Q: The target is small ribosomal subunit protein bS6 from unclassified Caldilineaceae.

Target sequence: MGRVQTRGRSGGLMSADTRTYELVYVLPPELRDLELENAHQEVLQVIDRNDGKIVFENSWGIRKLAYPIDKKTEGHYTMLHIDLDPSKVVDVERLLNLSENVMRYLIIRDPVA

Starting nanobody, numbered sequentially along the chain: DVQLVESGGGSVQAGGSLRLSCAASGKPIDEFIMGWFRQAPGKEREGVAAGVAFLDLTYYADSVKGRFTVSLDNAENTVYLQMNSLKPEDTALYYCAAYDVREGGFSHLNDVDYWGQGTQVTVSS

Structure prediction before any mutation:
């Protein structure tokens, strides 16, 4: 989990057909221990299934939501930097939308870089 | 149908402060990533700051970190850029931008979906 390789923003791309994205996802606050780890691994498998590579991972822990989702006011936030073919982003989105444990997610290229 | 209208630009001496506003209409701002871009004469447009209201996330260009703060007001459907410790190099036309967020999840692949007309900021030494 904390063993992913960290890469700088400008130096991370390995091929012309991939881009680096930031993925932030939110898991339910009641998940603990094994359940939380399994939910996290499910997200990583979505990325791996689409030939994505985890470049950097940071757990931000429990954070408050700006407004409630399904009566929940907080969740476990995780931020990933991933190398992914742009054509695969829609497939990752679709699979994340189907994931029962993913409350919210955001996949972006750096909006200010 | 979506419109972004910037205001609050003007002239100020170096070290001063300005607050830009961007009023959005057509859709709630929590359905966007709201951003600020700027373009100085003879330069390419560059990103300055962005906010994701719904996740309470903010992003800043290195050149403005610690001096600029983006904030979002869902009730007024408005995004703000508080600019402190202004420098002459901050002189530019500032644009509000919105990246439309997809149903069911929030993702944005590429280009800004909506632009404002811009508001001029001039910082004199």
């Amino acid at each position: 989990m904390g063993r992913v390789q960290t890469r700088g923003r400008s130096g991370g791309l390995m091929s012309a057909d991939t881009r680096t994205y930031e993925l932030v996802y939110v898991l339910p606050p009641e998940l603990r221990d094994l359940e939380l780890e399994n939910a996290h691994q499910e997200v990583l498998q979505v990325i791996d299934r689409n030939d994505g590579k985890i470049v950097f991972e940071n757990s931000w822990g429990i954070r408050k939501l700006a407004y409630p989702i399904d009566k929940k006011t907080e969740g476990h936030y995780t931020m990933l930097h991933i190398d992914l073919d742009p054509s695969k982003v829609v497939d990752v989105e679709r699979l994340l939308n189907l994931s029962e444990n993913v409350m919210r997610y955001l996949i972006i290229r750096d909006p200010v870089a | 149908d979506v419109q972004l209208v910037e205001s609050g630009g003007g002239s100020v001496q170096a070290g001063g402060s300005l607050r830009l506003s961007c009023a959005a209409s057509g859709k709630p701002i929590d359905e966007f990533i709201m951003g600020w871009f700027r373009q100085a004469p003879g330069k390419e447009r560059e990103g300055v700051a962005a906010g994701v209201a719904f996740l309470d996330l903010t992003y800043y260009a290195d050149s403005v970190k610690g001096r600029f703060t983006v904030s979002l007001d869902n009730a007024e459907n408005t995004v703000y850029l508080q600019m402190n410790s202004l420098k002459p190099e901050d002189t530019a036309l500032y644009y509000c931008a919105a990246y439309d967020v997809r149903e069911g999840g929030f993702s944005h692949l590429n280009d800004v979906d909506y632009w404002g007309q811009g508001t001029q900021v001039t910082v004199s030494s």

A: All structures and binding changes here are a model's predictions, not measurements.

Q: What does A53Y+E103N do?

A: Predicted binding is improved, and this variant becomes the baseline. In CDR2, Ala53 only grazes target Ala66, whereas tyrosine rests against both Ala66 and Tyr67 in that target loop. CDR3 position 103 has no lasting contact either way, so the larger ring is the likelier cause, though it is not tested alone.

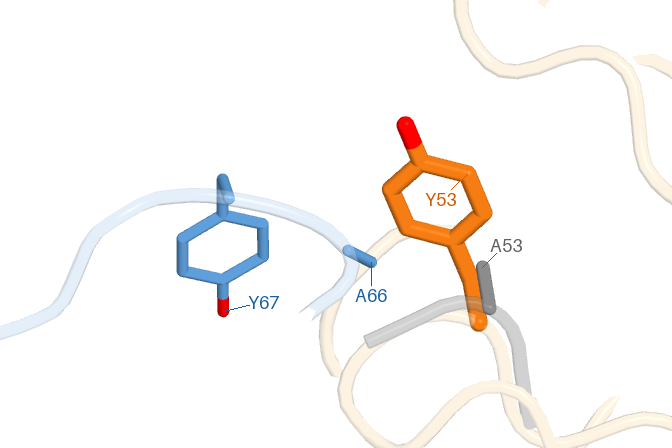
A53Y beside target Ala66 and Tyr67, with the old side chain gray, the new one orange and target residues blue. These views use one predicted model apiece and draw its polar contacts as dashes; the text goes by what most predictions agree on, which may be fewer bonds.

Q: How about I33R+L55V+D56L?

A: Predicted affinity falls sharply, and the model cannot place the binder reliably. In the baseline, CDR2's Leu55 lies against target Val24, Tyr77 and Leu106, while CDR1's Ile33 brushes target Leu106 and Ile108. Shortening one and charging the other plausibly suits this hydrophobic sheet poorly. Binder Asp56, with its backbone hydrogen bond to target Arg63, is also replaced.

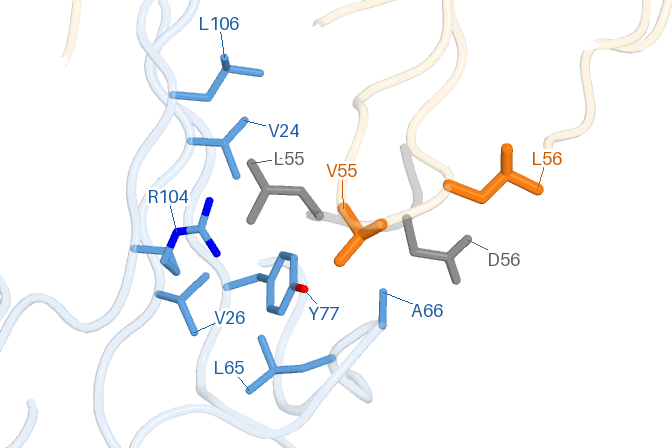
L55V and D56L laid onto the baseline pose, near target Val24, Ala66, Tyr77 and Leu106.

Q: And A50M+V52L?

A: This is a large predicted loss, with no dependable binding mode. In CDR2, Ala50 touches target Pro111 and Val52 touches target Leu106. Both replacements are bigger, so crowding is possible, but their effects cannot be separated.

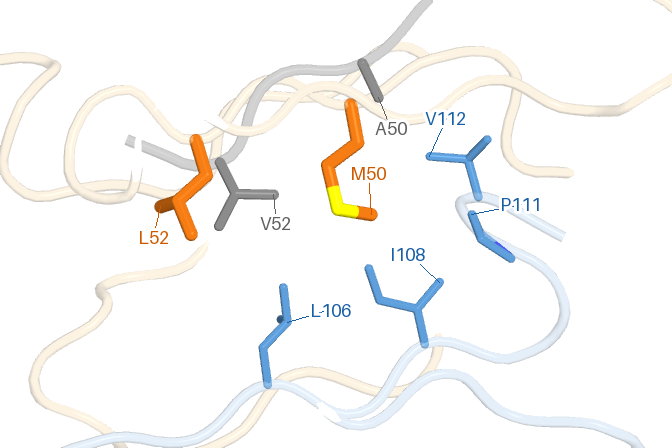
A50M+V52L near target Leu106, Ile108 and Pro111.

Q: What happens with E31R+L55I+Y59M?

A: The variant is far less likely to bind, by the model, and its placement is uncertain. Binder Glu31 forms a salt bridge with target Arg104, which an arginine could repel. Methionine lacks the hydroxyl that binder Tyr59 offers target Glu22, and isoleucine reshapes the Leu55 contact. Any of these may contribute.

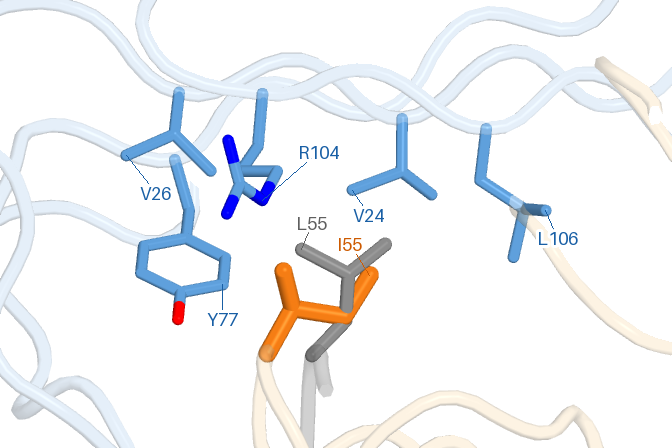
L55I among target Val24, Tyr77 and Leu106.

Q: What about L55V+L57G+Y99S?

A: Predicted binding is greatly reduced, leaving no trustworthy pose. Binder Leu57 covers target Val24 and Trp60, so removing its side chain while shortening Leu55 probably strips hydrophobic contact from the sheet. Tyr99 in CDR3 has no steady contact to lose in this baseline.

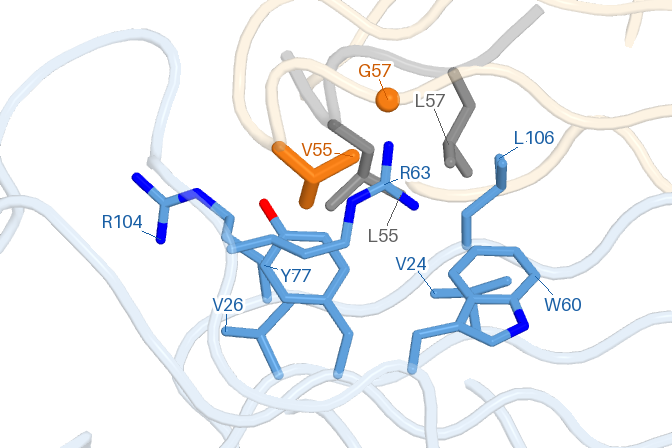
L55V and L57G near target Val24, Trp60 and Tyr77.

Q: How does L57M+Y99K+G105H fare?

A: Predicted binding is essentially unchanged, so the baseline stays. Methionine, also hydrophobic, keeps Leu57's contacts with target Val24 and Trp60, and position 99 remains unengaged. His105 in CDR3 reaches target Val89 and Ile107 and hydrogen-bonds to Glu93. However, CDR2 loses backbone hydrogen bonds to target Tyr77 and Arg63, perhaps offsetting that.

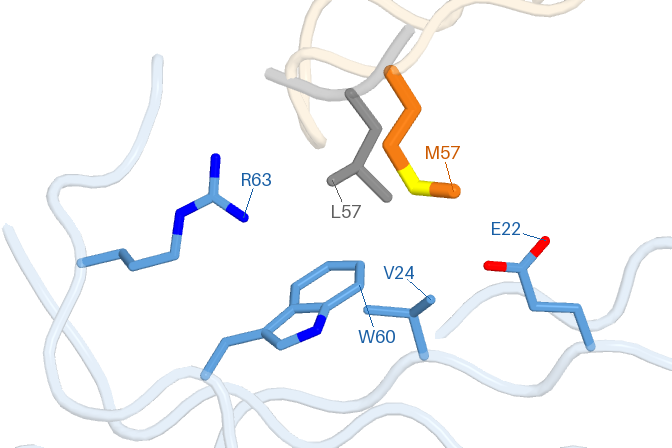
L57M beside target Val24 and Trp60.

Q: What does Y53I+L55R+H108Y do?

A: It is predicted to destabilize the complex severely, and no clear pose emerges. Arginine brings a charge into Leu55's largely hydrophobic site, a plausible cost. The variant also replaces binder Tyr53 at the target loop and CDR3's His108, which hydrogen-bonds to target Arg109.

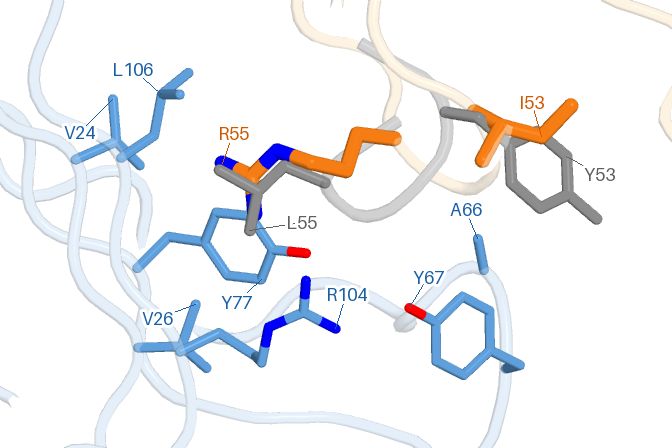
L55R and Y53I laid onto the baseline pose, near target Val24, Tyr67 and Tyr77.

Q: And A50F+Y59W+G105Q?

A: Predicted affinity falls steeply, with no reliable structure to inspect. Binder Ala50 and Tyr59 both meet target Pro111, and enlarging them together may overfill that space. Tryptophan also lacks tyrosine's hydroxyl for target Glu22. Binder Gly105 has no regular target partner beforehand.

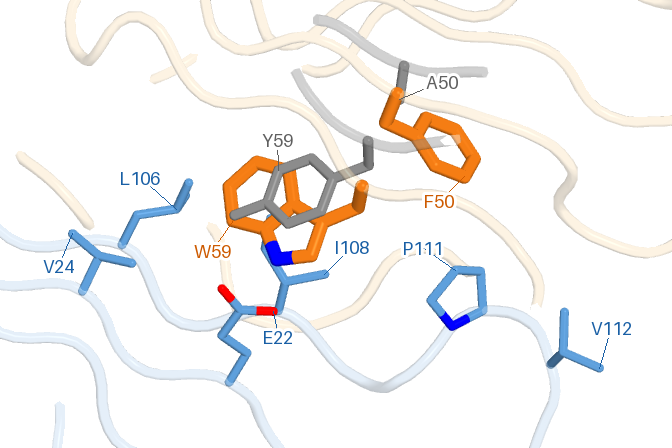
Y59W and A50F near target Glu22, Ile108 and Pro111.

Q: What comes of F54L+G104R?

A: Predicted binding is reduced. Leu54 in CDR2 keeps phenylalanine's contacts with target Tyr67 and Arg104 and adds a backbone hydrogen bond with Ala66. The new CDR3 arginine only skims target Glu93 and Tyr105. Binder Glu31 loses its hydrogen bond to target Tyr67, but otherwise the contacts explain little.

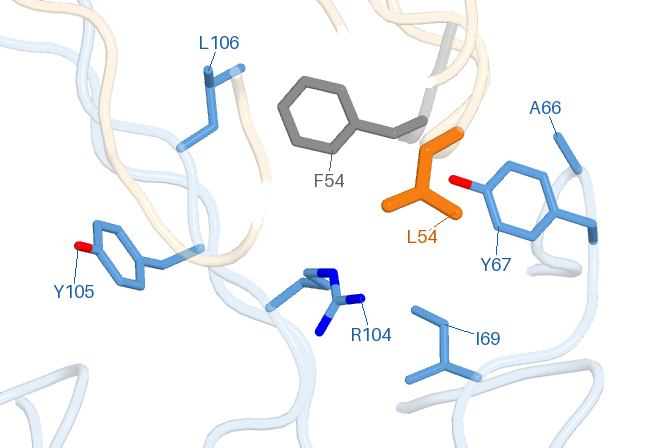
F54L beside target Ala66, Tyr67 and Arg104.

Q: How about V52Y+F106Y?

A: This is a predicted gain, and both substitutions carry forward. Binder position 52 still touches target Leu106, now with an aromatic ring. In CDR3, Tyr106 trades phenylalanine's contacts with target Ile108 and Arg109 for packing against Tyr21 and a backbone hydrogen bond with Ile107. Binder Phe54 also gains contact with target Ile69. Either substitution could be responsible.

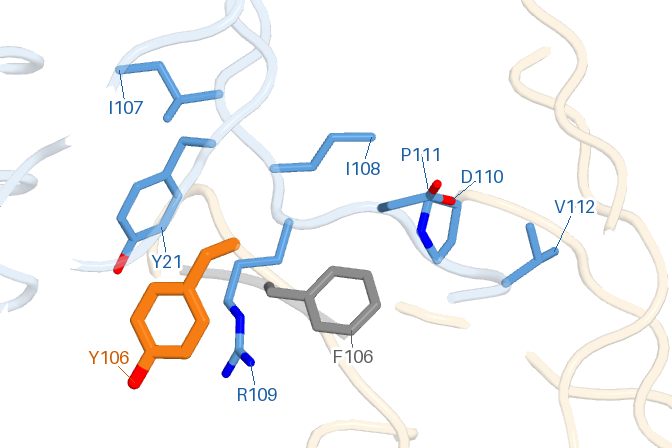
F106Y near target Tyr21, Ile107, Ile108 and Arg109.

Q: What happens with I33V+L55W+L57Y?

A: By the model, binding becomes much less likely, and the pose is unresolved. Binder Leu55 sits against target Tyr77 and Arg104, and Leu57 against Val24 and Trp60, where two large rings may not fit. Valine also trims Ile33, which touches target Leu106 and Ile108.

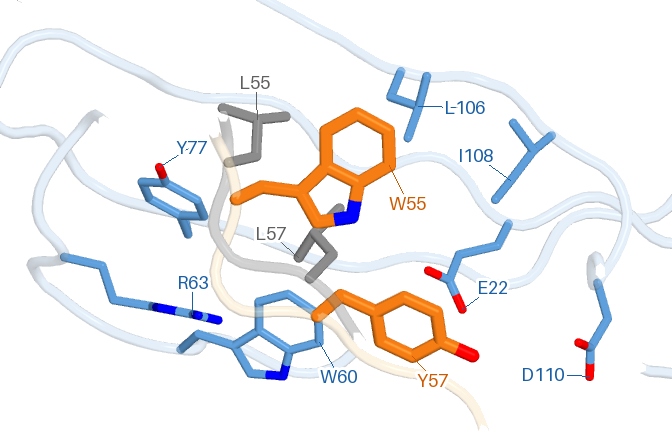
L55W and L57Y laid onto the baseline pose, near target Trp60, Tyr77 and Leu106.

Q: And D30L+F54E+G105S?

A: Predicted affinity rises, making this the baseline. Binder Glu54 gives up phenylalanine's broad contact with the target loop but forms a salt bridge with target Arg104. Leu30 in CDR1 settles against target Tyr67, which aspartate hardly reaches, joined by framework Leu72 and Asn74. Binder Ser105 touches target Ile107. Charge pairing and new cover for Tyr67 may work together.

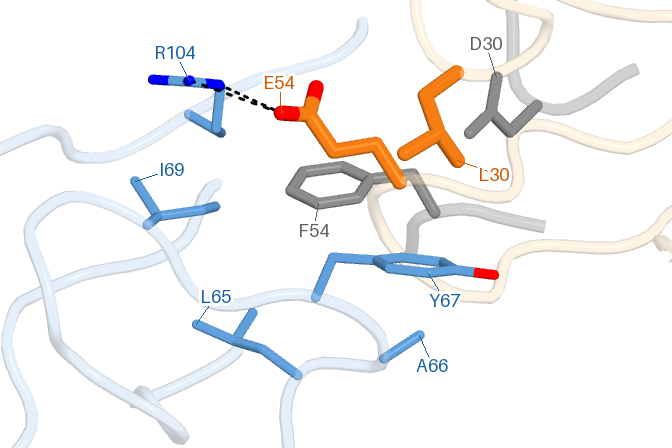
F54E and D30L near target Tyr67, Ile69 and Arg104.

Q: What does I33V+G104R+S107E do?

A: It is predicted to stabilize the complex, and all three are kept. The binder's Arg104 forms a salt bridge with Glu93 on the target helix and hydrogen-bonds to the backbone of target Ile107, where glycine offers almost nothing. Binder Val33 touches target Leu106 and now Ile108, while Glu107 loses serine's contact with target Arg109. G104R makes no such bridge alongside F54L, so its value probably depends on context.

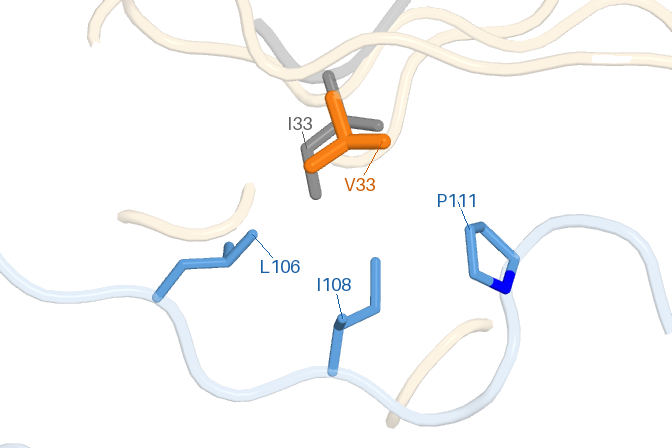
I33V beside target Leu106, Ile108 and Pro111.

Q: How does Y52T+Y53T+L57V fare?

A: The predicted loss is large, and the model finds no convincing placement. Binder Tyr52 contacts target Leu106, Leu57 contacts Val24 and Trp60, and Tyr53 only brushes the target loop. Three shorter, beta-branched side chains may leave gaps or alter CDR2's shape.

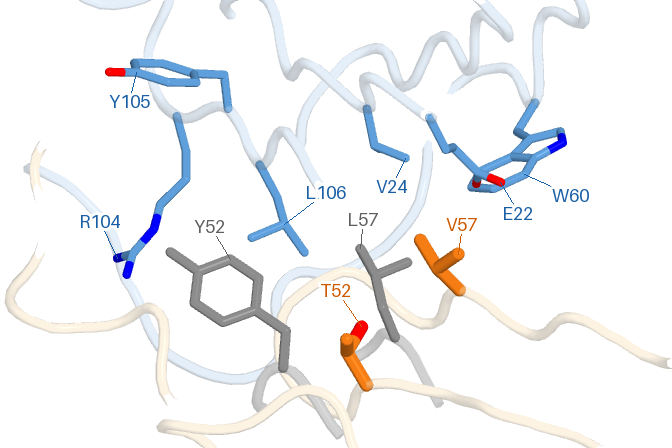
L57V and Y52T near target Val24, Trp60 and Leu106.

Q: What about Y52V+E54L?

A: Predicted binding is strongly reduced, and the binder shifts. Val52 still touches target Leu106, while Leu54 meets target Tyr67 and Arg104 but cannot form the salt bridge. Binder Leu55 also loses its contact with target Val26 and its backbone hydrogen bond to Tyr77. The original pair may help hold CDR2 in position.

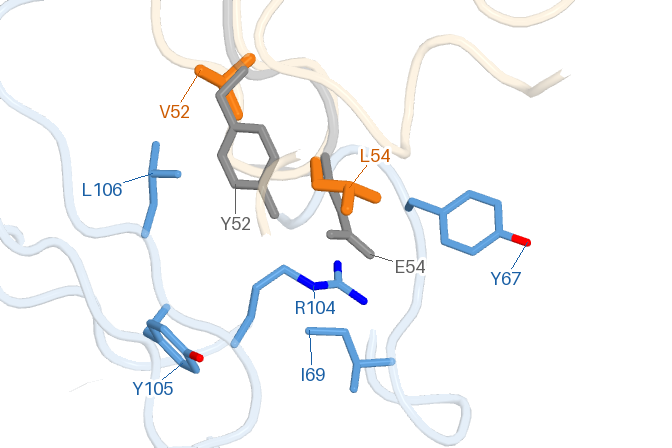
E54L+Y52V near target Tyr67, Arg104 and Leu106.

Q: And L55I+Y99V?

A: Predicted affinity falls. Ile55 retains leucine's contacts with target Val26, Tyr77 and Arg104. In this baseline, binder Tyr99 rests on target Pro111 and hydrogen-bonds to its backbone, and valine does neither. That suggests a cost at position 99, although isoleucine's different shape may matter too.

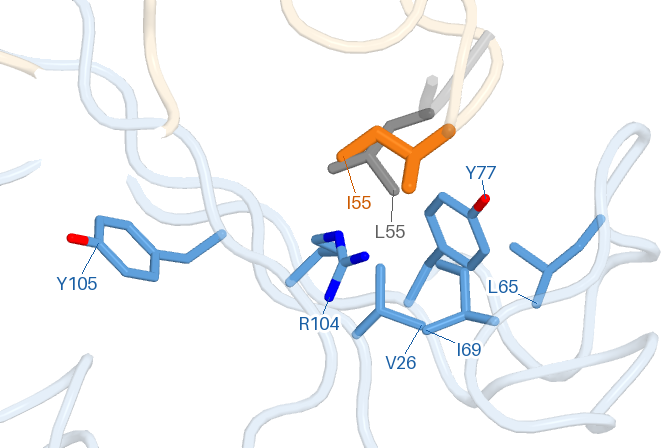
L55I among target Val26, Tyr77 and Arg104.

Q: What comes of R102A+S105Y?

A: The variant is less likely to bind, by the model. The local CDR3 changes look favorable: alanine removes a positive charge near target Arg104, and tyrosine reaches target Val89 and Val90, where serine makes little contact. Elsewhere, binder Tyr99 loses packing with target Pro111, and binder Leu109 with target Val89. The contacts do not clearly explain the result.

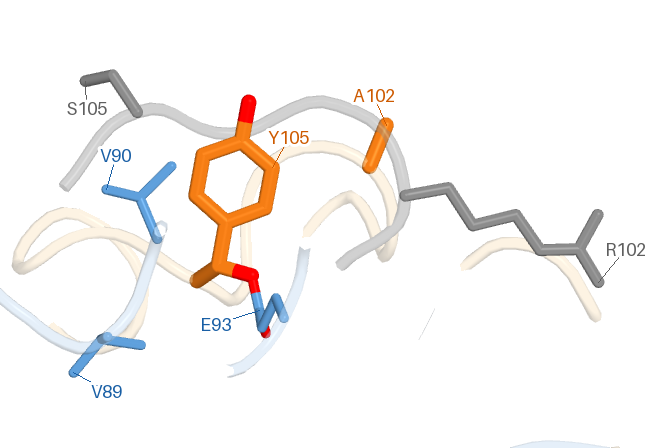
S105Y+R102A, with the old binder laid onto the new pose, near target Val89, Val90 and Glu93.

Q: What happens with V33L+Y106L+L109F?

A: Predicted binding is improved, and this becomes the baseline. In CDR3, Phe109 keeps leucine's contacts with target Tyr21 and Val89 and trades Pro86 for Glu93 and Ile107, perhaps filling the space between helix and sheet better. Binder Leu106 keeps target Ser87 but loses Val90, and Leu33 makes only light contact. Binder Asp56 also gains a salt bridge with target Arg63, so the cause is not isolated.

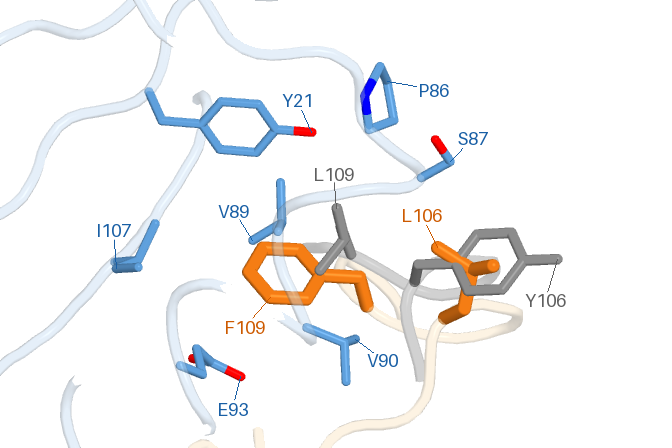
L109F and Y106L near target Tyr21, Ser87, Val89, Glu93 and Ile107.

Q: How about Y53T+D56T?

A: It is predicted to destabilize the complex greatly and is not kept. Thr56 touches target Ala66 and makes a backbone hydrogen bond to Arg63, but loses aspartate's salt bridge. Position 53 has little contact either way. Binder Leu30, Glu54 and Leu55 lose packing with target Tyr67, Ile69 and Val26, respectively, suggesting a disturbance beyond the missing charge.

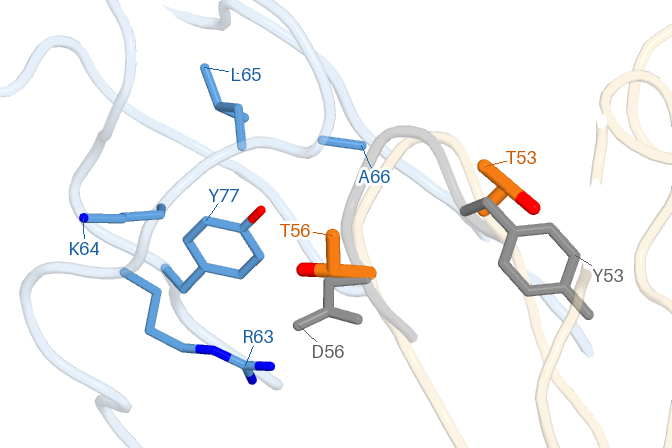
D56T+Y53T near target Arg63, Ala66 and Tyr77.

Q: Which design is best overall?

A: The baseline reached with V33L+Y106L+L109F, a large predicted gain over the start.

Its sequence: DVQLVESGGGSVQAGGSLRLSCAASGKPILEFLMGWFRQAPGKEREGVAAGYYELDLTYYADSVKGRFTVSLDNAENTVYLQMNSLKPEDTALYYCAAYDVRNRSLEHFNDVDYWGQGTQVTVSS

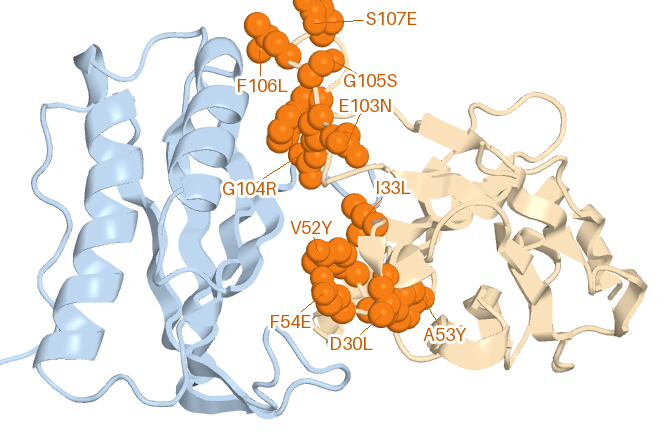
The final complex, with the target pale blue, the binder pale orange and side chains that differ from the start as orange spheres.

Q: What does this target want from a binder?

A: The predictions favor a hydrophobic CDR2 core on the target's sheet: leucine at 55 against Val26 and Tyr77, leucine or methionine at 57 against Val24 and Trp60, and tyrosine at 52 against Leu106. Binder Tyr59 adds packing and a hydrogen bond to target Glu22.

Around that core, they favor complementary charges: binder Glu54 with target Arg104, binder Asp56 with target Arg63, and binder Arg104 with target Glu93. Binder Leu30 covers target Tyr67, and Phe109 lies against target Tyr21, Val89 and Ile107.

Since the substitutions come in groups, these individual preferences are inferences. The predictions argue against replacing Leu55, shrinking Leu57, enlarging Ala50, or combining CDR2 substitutions that remove its tyrosines and acidic side chains.